# Single mutations in a minibinder against a bacterial DUF559 protein

The binder covered a largely helical surface of a bacterial DUF559 domain-containing protein. This surface combined aromatic and aliphatic side chains with acidic and basic ones, and included neighbouring loops. The target sequence may represent one domain of the full protein.

Target sequence: MIDPRILTFARELRREQTDAEELLWKLLRDRRFGGVKFRRQHPVDSYILDFYAHKHRIAIELDGGQHNSDPERRRDDKRSAHLRNQGIHVLRFWNHDVFQQTDAVLTTIWNTLEEAGAFEGAE

Starting binder, a 93-residue minibinder: NRRLRRRYQFQVLLLEHLVDQFRRRVDRPTEEDARLVGRALGLAERLSELYEERARGVFTPEAYRRDRRILRDAVAEYRELKREMRAQVRARQ

Predicted complex (target, then binder):
Amino acid sequence: MIDPRILTFARELRREQTDAEELLWKLLRDRRFGGVKFRRQHPVDSYILDFYAHKHRIAIELDGGQHNSDPERRRDDKRSAHLRNQGIHVLRFWNHDVFQQTDAVLTTIWNTLEEAGAFEGAE
Amino acid sequence: NRRLRRRYQFQVLLLEHLVDQFRRRVDRPTEEDARLVGRALGLAERLSELYEERARGVFTPEAYRRDRRILRDAVAEYRELKREMRAQVRARQ
């Protein structure tokens, strides 16, 4: 029988992940972010990317801190390296940064898109 | 150029988000709250107008330097608005 306190903690972590994804999606959807098309929950091979701008090959992933164990950290490193080998640039943000440092998160995404050429040549 | 022009658009997005978040946390706005929102939306409106104007403008080194100055000042005003709005929200807790 799972300890009710552990179950409550797990539910809170899931809620925070969902809330952070919803906040960021509201800012990215429908080409609202510099005219760039983002997709939610985009599959690439065996991975599902939280947000993905296919034209510029930029992925965004949100992390709630449940990946603090050594095996999970190694898997996250391998995931990032795999996506990078496929030409996908991965940006990772903590959920709390999405809530508390939203402008810094958006600035990082914007600068990455700018470096990828998203705002050049558009008329 | 187009990179600089697009930064007006980005700054408008940040200002609109700031206003939206502030309004969600303030149930009964005071006159000072309304003034802060008015400053933020006024800046966003001006930056939106500049974004549209720059689509038709002729590029010069002088125009480029002016746009960089305008954007720098807009970022500073955004940061000030963010600080003031946070203070109003904290005052209610």

All structures and outcomes described here were predicted by computation, and none was checked by experiment.

In the starting model, the binder's first helix lay across target Phe33, Thr102, Asp103, Leu106, Thr107 and Trp110, with its arginine-rich N-terminal end near target Glu114, Phe119 and Glu120. The binder's third helix reached target Gln100 and Asp103. Each candidate carried one binder mutation and was compared with the running best, initially the starting design.

## Candidate 1: F10Y

F10Y was predicted to weaken binding greatly and was not retained. Binder Phe10, in the first helix, had rested against target Phe33, Leu106, Thr107 and Trp110. The tyrosine variant could not be placed reliably on the target, so its contacts were unknown. Tyrosine differs only by a hydroxyl group, which suggested that this mostly nonpolar site lacked either room for the extra atom or a hydrogen-bond partner for it.

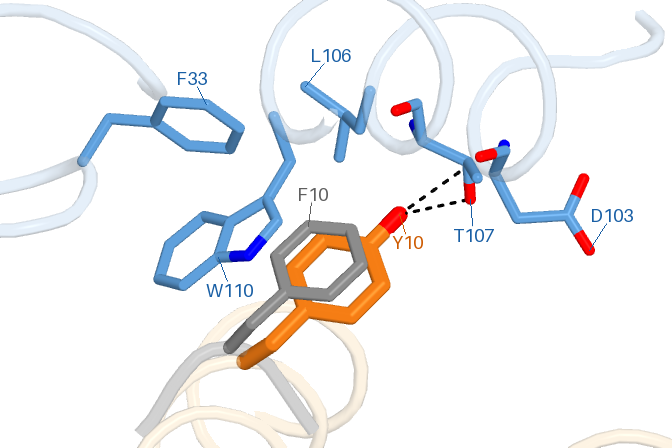
F10Y beside target Phe33, Asp103, Leu106, Thr107 and Trp110, with the old side chain in gray, the new one in orange and target residues in blue. Dashes in these pictures mark polar contacts in a single prediction; only those that persist from model to model count as bonds in the text.

## Candidate 2: R3E

The predicted effect of R3E was strongly negative, and the starting design remained the running best. Near the beginning of the first helix, binder Arg3 had lain against target Glu114 and formed a salt bridge with target Glu120. No dependable model of the complex emerged for the mutant. Reversing the charge would have put a carboxylate close to both target glutamates, making repulsion a plausible cause.

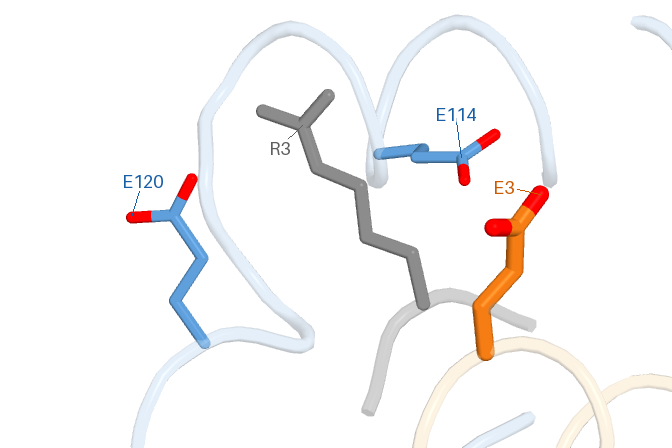
R3E shown with target Glu114 and Glu120.

## Candidate 3: Q11E

Q11E gave a better predicted binder and became the running best. Position 11 lay in the binder's first helix, and neither glutamine nor glutamate made a persistent contact with the target. Elsewhere, binder His17 gained a hydrogen bond to target Thr102, while binder Arg7 lost its salt bridge with target Glu114.

These shifts did not clearly explain the gain. An indirect effect was possible, since a glutamate one helical turn from Arg7 could have paired with it within the binder and altered how the helix sat.

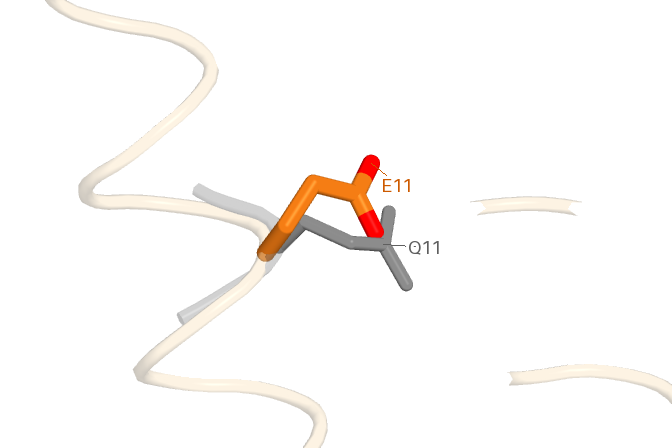
Q11E, with no target residue near enough to be drawn.

## Candidate 4: R3A

R3A was predicted to be tolerated, with essentially no change from the running best, and was not carried forward. The salt bridge between binder Arg3 and target Glu120 disappeared. The short alanine instead touched target Phe119, and binder Arg7 came to rest on target Trp110.

The salt bridge therefore appeared dispensable, or at least replaceable by nonpolar contact. Although R3E had been tested before Q11E was adopted, the comparison suggested that its penalty came from introducing an acid more than from removing the arginine.

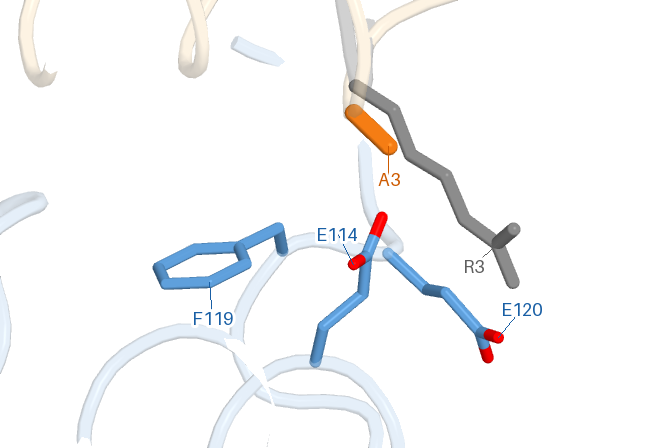
R3A shown with target Glu114, Phe119 and Glu120.

## Candidate 5: Y78F

Y78F was predicted to be highly damaging and was discarded. In the running best, Tyr78 of the binder's third helix had both leaned on target Asp103 and formed a hydrogen bond with it. The phenylalanine variant had no well-defined position on the target. Because the mutation preserved the ring and removed only the hydroxyl, that hydrogen bond was probably important. A purely nonpolar ring would have offered little to the aspartate's carboxylate.

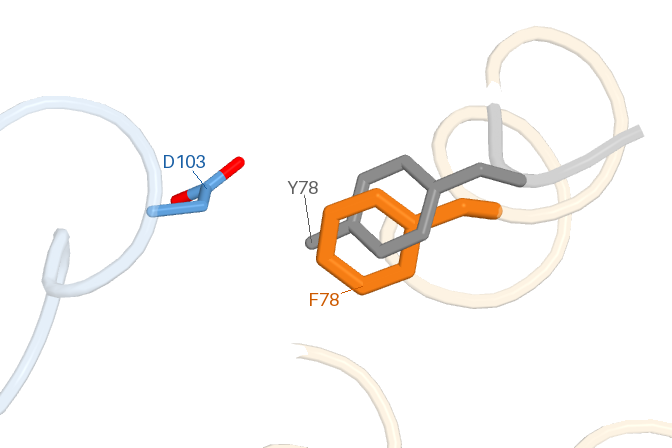
Y78F shown with target Asp103.

## Candidate 6: L14V

L14V produced a much poorer predicted binder, leaving the running best unchanged. Binder Leu14, one turn along the first helix from Phe10, had fitted against target Asp103 and Leu106. With valine, the arrangement of the two proteins became too uncertain to interpret. Valine is also hydrophobic, but it is shorter and branches next to the backbone. It may have failed to reach target Leu106, and it generally suits a helix less well than leucine.

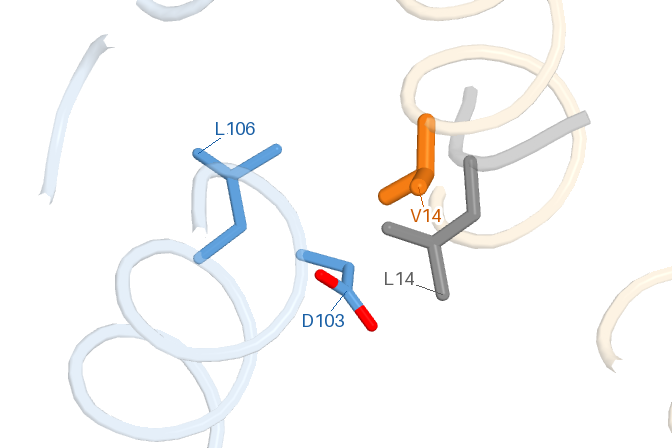
L14V shown with target Asp103 and Leu106.

## Candidate 7: F10Y

F10Y, now combined with Q11E, again had a large negative predicted effect and was dropped. Binder Phe10 had still been in contact with target Phe33, Leu106, Thr107 and Trp110, and tyrosine again yielded no trustworthy complex. The same result in both backgrounds supported the inference that this site accommodated a ring hydroxyl poorly.

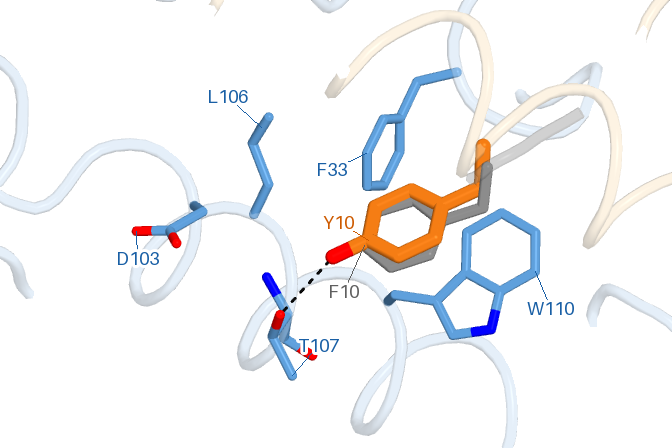
F10Y shown with target Phe33, Asp103, Leu106, Thr107 and Trp110.

## Candidate 8: L14F

L14F was predicted to weaken binding substantially and was not kept. It replaced the binder leucine that had met target Asp103 and Leu106 with a larger, rigid ring, and the mutant's placement was unresolved. Both a smaller and a larger hydrophobic residue had thus fared badly at position 14. The site seemed to select for the size and shape of leucine, with hydrophobicity alone being insufficient.

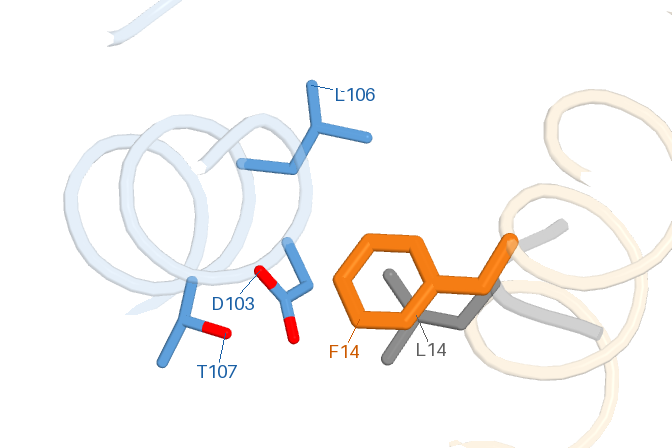
L14F shown with target Asp103, Leu106 and Thr107.

## Candidate 9: R2P

The predicted effect of R2P was approximately neutral, so the running best stayed as it was. Binder Arg2 had touched Gly121 and Glu123 in the target's C-terminal tail, whereas proline touched target Ala122. Binder Arg3 also gained a salt bridge with target Glu114. Proline is often accepted in the first turn of a helix, where the backbone needs no amide hydrogen for helical bonding. That may have explained the tolerance, along with the peripheral location of these contacts.

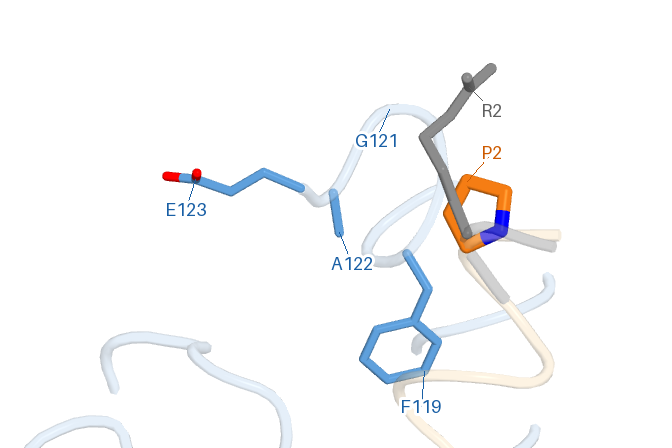
R2P shown with target Phe119, Gly121, Ala122 and Glu123.

## Candidate 10: R6E

R6E was predicted to be advantageous and joined Q11E in the running best. Arg6, in the binder's first helix, had lain against target Gly34, Trp110 and Phe119. Glutamate kept the contacts with Gly34 and Trp110, gave up Phe119, and formed a hydrogen bond to the backbone of target Gly35. A loop's backbone amide can donate a hydrogen bond to a carboxylate, so this interaction was a reasonable explanation for the gain.

The surrounding interface also shifted. Binder Arg3 exchanged its salt bridge with target Glu120 for one with Glu114, binder Arg7 settled on target Trp110, and binder Leu13 met target Arg32. Contacts were lost between binder Arg2 and target Gly121, and between binder Phe10 and target Thr107. The benefit could therefore not be assigned to the new hydrogen bond alone.

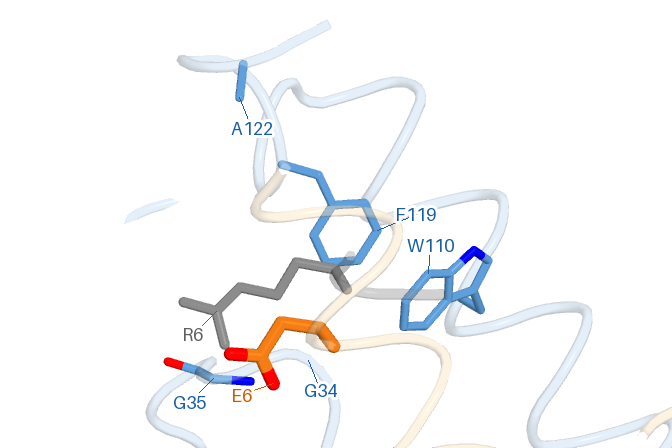
R6E shown with target Gly34, Gly35, Trp110, Phe119 and Ala122.

## Candidate 11: F10W

F10W was a far poorer predicted binder than the running best and was set aside. Binder Phe10 had been nestled among target Phe33, Leu106 and Trp110, but no credible binding arrangement was obtained with tryptophan. Like tyrosine, tryptophan adds both bulk and a polar group. The results at this position were consistent with a snug, nonpolar site matched to phenylalanine, although they did not separate crowding from polarity.

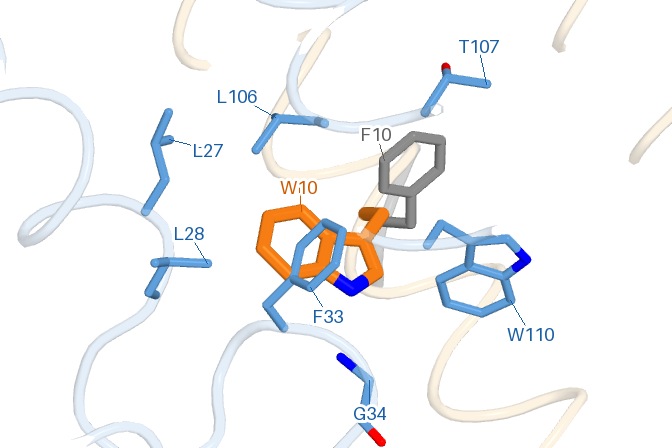
F10W, overlaid on the earlier design's pose, with target Leu27, Leu28, Phe33, Gly34, Leu106, Thr107 and Trp110.

## Candidate 12: Q9E

Q9E had a strongly negative predicted effect and was not adopted. Gln9, in the binder's first helix, had only grazed target Arg32, and glutamate made no lasting target contact despite its complementary charge. Binder Leu14 gained contact with target Leu106. However, binder Glu6 lost its hydrogen bond to target Gly35, binder Leu13 left target Arg32, and binder His17 left target Leu23.

The slight original contact did not account for so large a penalty. One possibility was that Glu9 repelled binder Glu6, about a turn away, and disturbed the fit against the target loop.

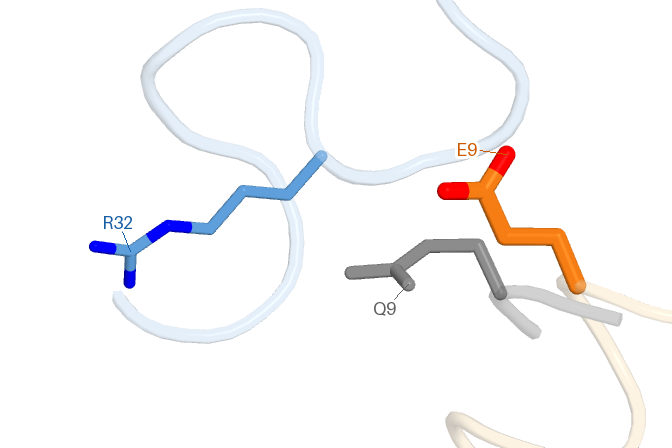
Q9E shown with target Arg32.

## Candidate 13: R7F

R7F was predicted to be severely damaging, and the running best kept its arginine. Binder Arg7 had lain on target Trp110, while the phenylalanine variant could not be positioned with any certainty. Arginine can lay its flexible chain and charged, planar tip along an indole ring. Phenylalanine may have been too rigid to do the same, or the binder may have lost a useful pairing between Arg7 and its own Glu11.

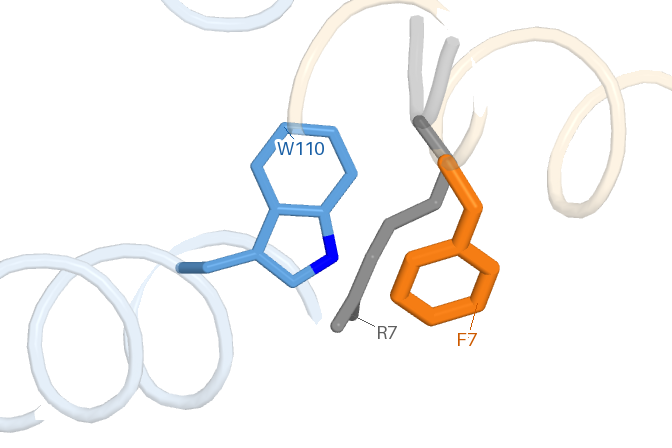
R7F shown with target Trp110.

## Candidate 14: H17N

H17N was predicted to strengthen binding and was carried forward with Q11E and R6E. His17, further along the binder's first helix, had touched target Leu23 and Thr102 and hydrogen-bonded to the threonine. Asparagine kept only the hydrogen bond. Elsewhere, binder Leu14 gained contact with target Leu106, binder Asp20 formed a salt bridge with target Lys26, and binder Arg86 formed a hydrogen bond to the backbone of target Gln100.

The smaller side chain may have let both binder helices settle more closely while still supplying a polar partner for Thr102.

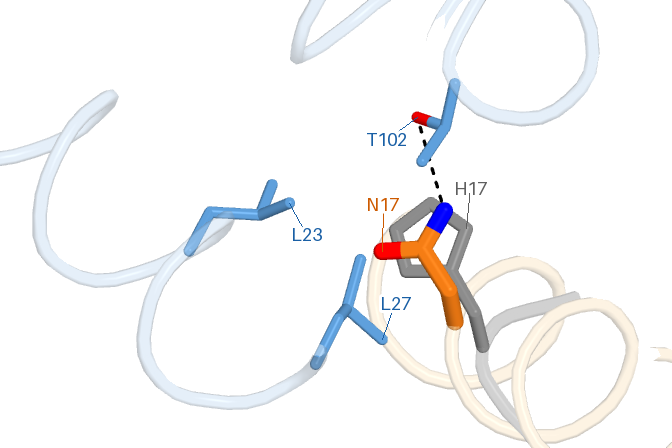
H17N shown with target Leu23, Leu27 and Thr102.

## Candidate 15: A63I

A63I left predicted binding about the same and was not retained. Position 63 lay in the binder's third helix, where neither alanine nor isoleucine engaged the target consistently. The added hydrophobic bulk apparently had no target surface to act on.

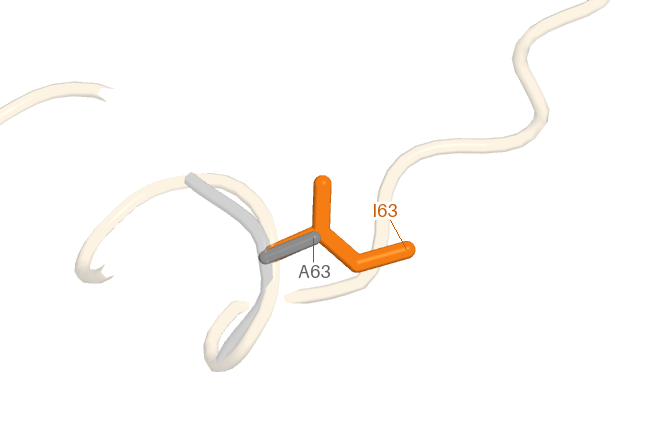
A63I, with no target residue near enough to be drawn.

## Candidate 16: D27P

D27P was predicted to be tolerated without a clear benefit, and the running best was unchanged. Neither aspartate nor proline at this binder loop position made a sustained target contact. The loop appeared to accept both the loss of charge and a more constrained backbone.

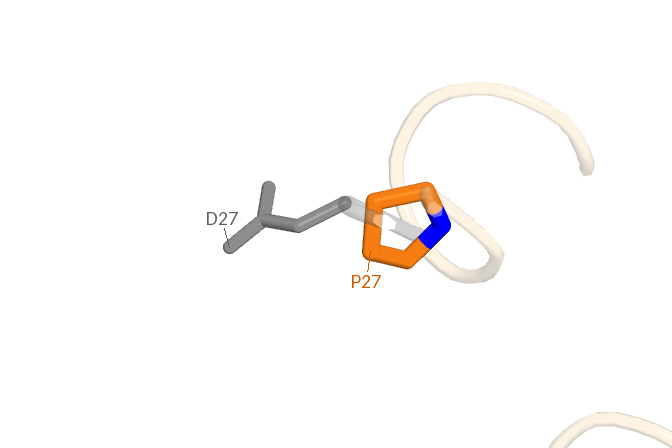
D27P, with no target residue near enough to be drawn.

## The design combining R6E, Q11E and H17N

The best design overall carried R6E, Q11E and H17N. It was a far better predicted binder than the starting design, and its interface was modelled with confidence.

Final binder sequence: NRRLRERYQFEVLLLENLVDQFRRRVDRPTEEDARLVGRALGLAERLSELYEERARGVFTPEAYRRDRRILRDAVAEYRELKREMRAQVRARQ

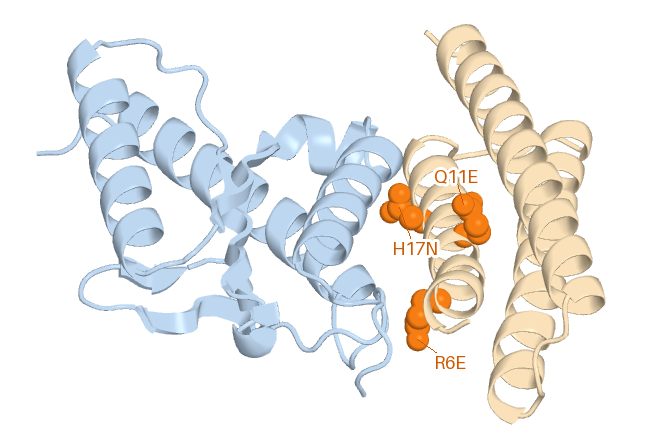
The final complex, with the target in pale blue, the binder in pale orange and the side chains that differ from the start as orange spheres.

## What the predictions favored at this surface

The predictions favored a closely fitted hydrophobic centre, with binder Phe10 against target Phe33, Leu106 and Trp110, and binder Leu14 against target Asp103 and Leu106. Target Trp110 was also served by the long, basic side chain of binder Arg7. Target Asp103 appeared to need the hydroxyl-bearing ring of binder Tyr78, and in the final model it also formed a salt bridge with binder Lys82.

Around this centre, the preferred binder residues were glutamate at position 6, facing the backbone of target Gly35, and a small hydrogen-bonding asparagine at position 17, facing target Thr102. Glutamate at position 11 helped without a steady target contact. The final model also paired binder Glu16 with target Arg32, binder Asp20 with target Lys26, and binder Arg86 with target Gln100, but these binder positions were never mutated. Binder positions 2, 27 and 63 accepted the mutations tried, and position 3 accepted alanine.

The predictions argued against tyrosine or tryptophan at binder position 10, valine or phenylalanine at 14, and phenylalanine at 7 or 78. They also disfavored glutamate at position 3, beside the target's acidic residues, and at position 9 when Glu6 was present.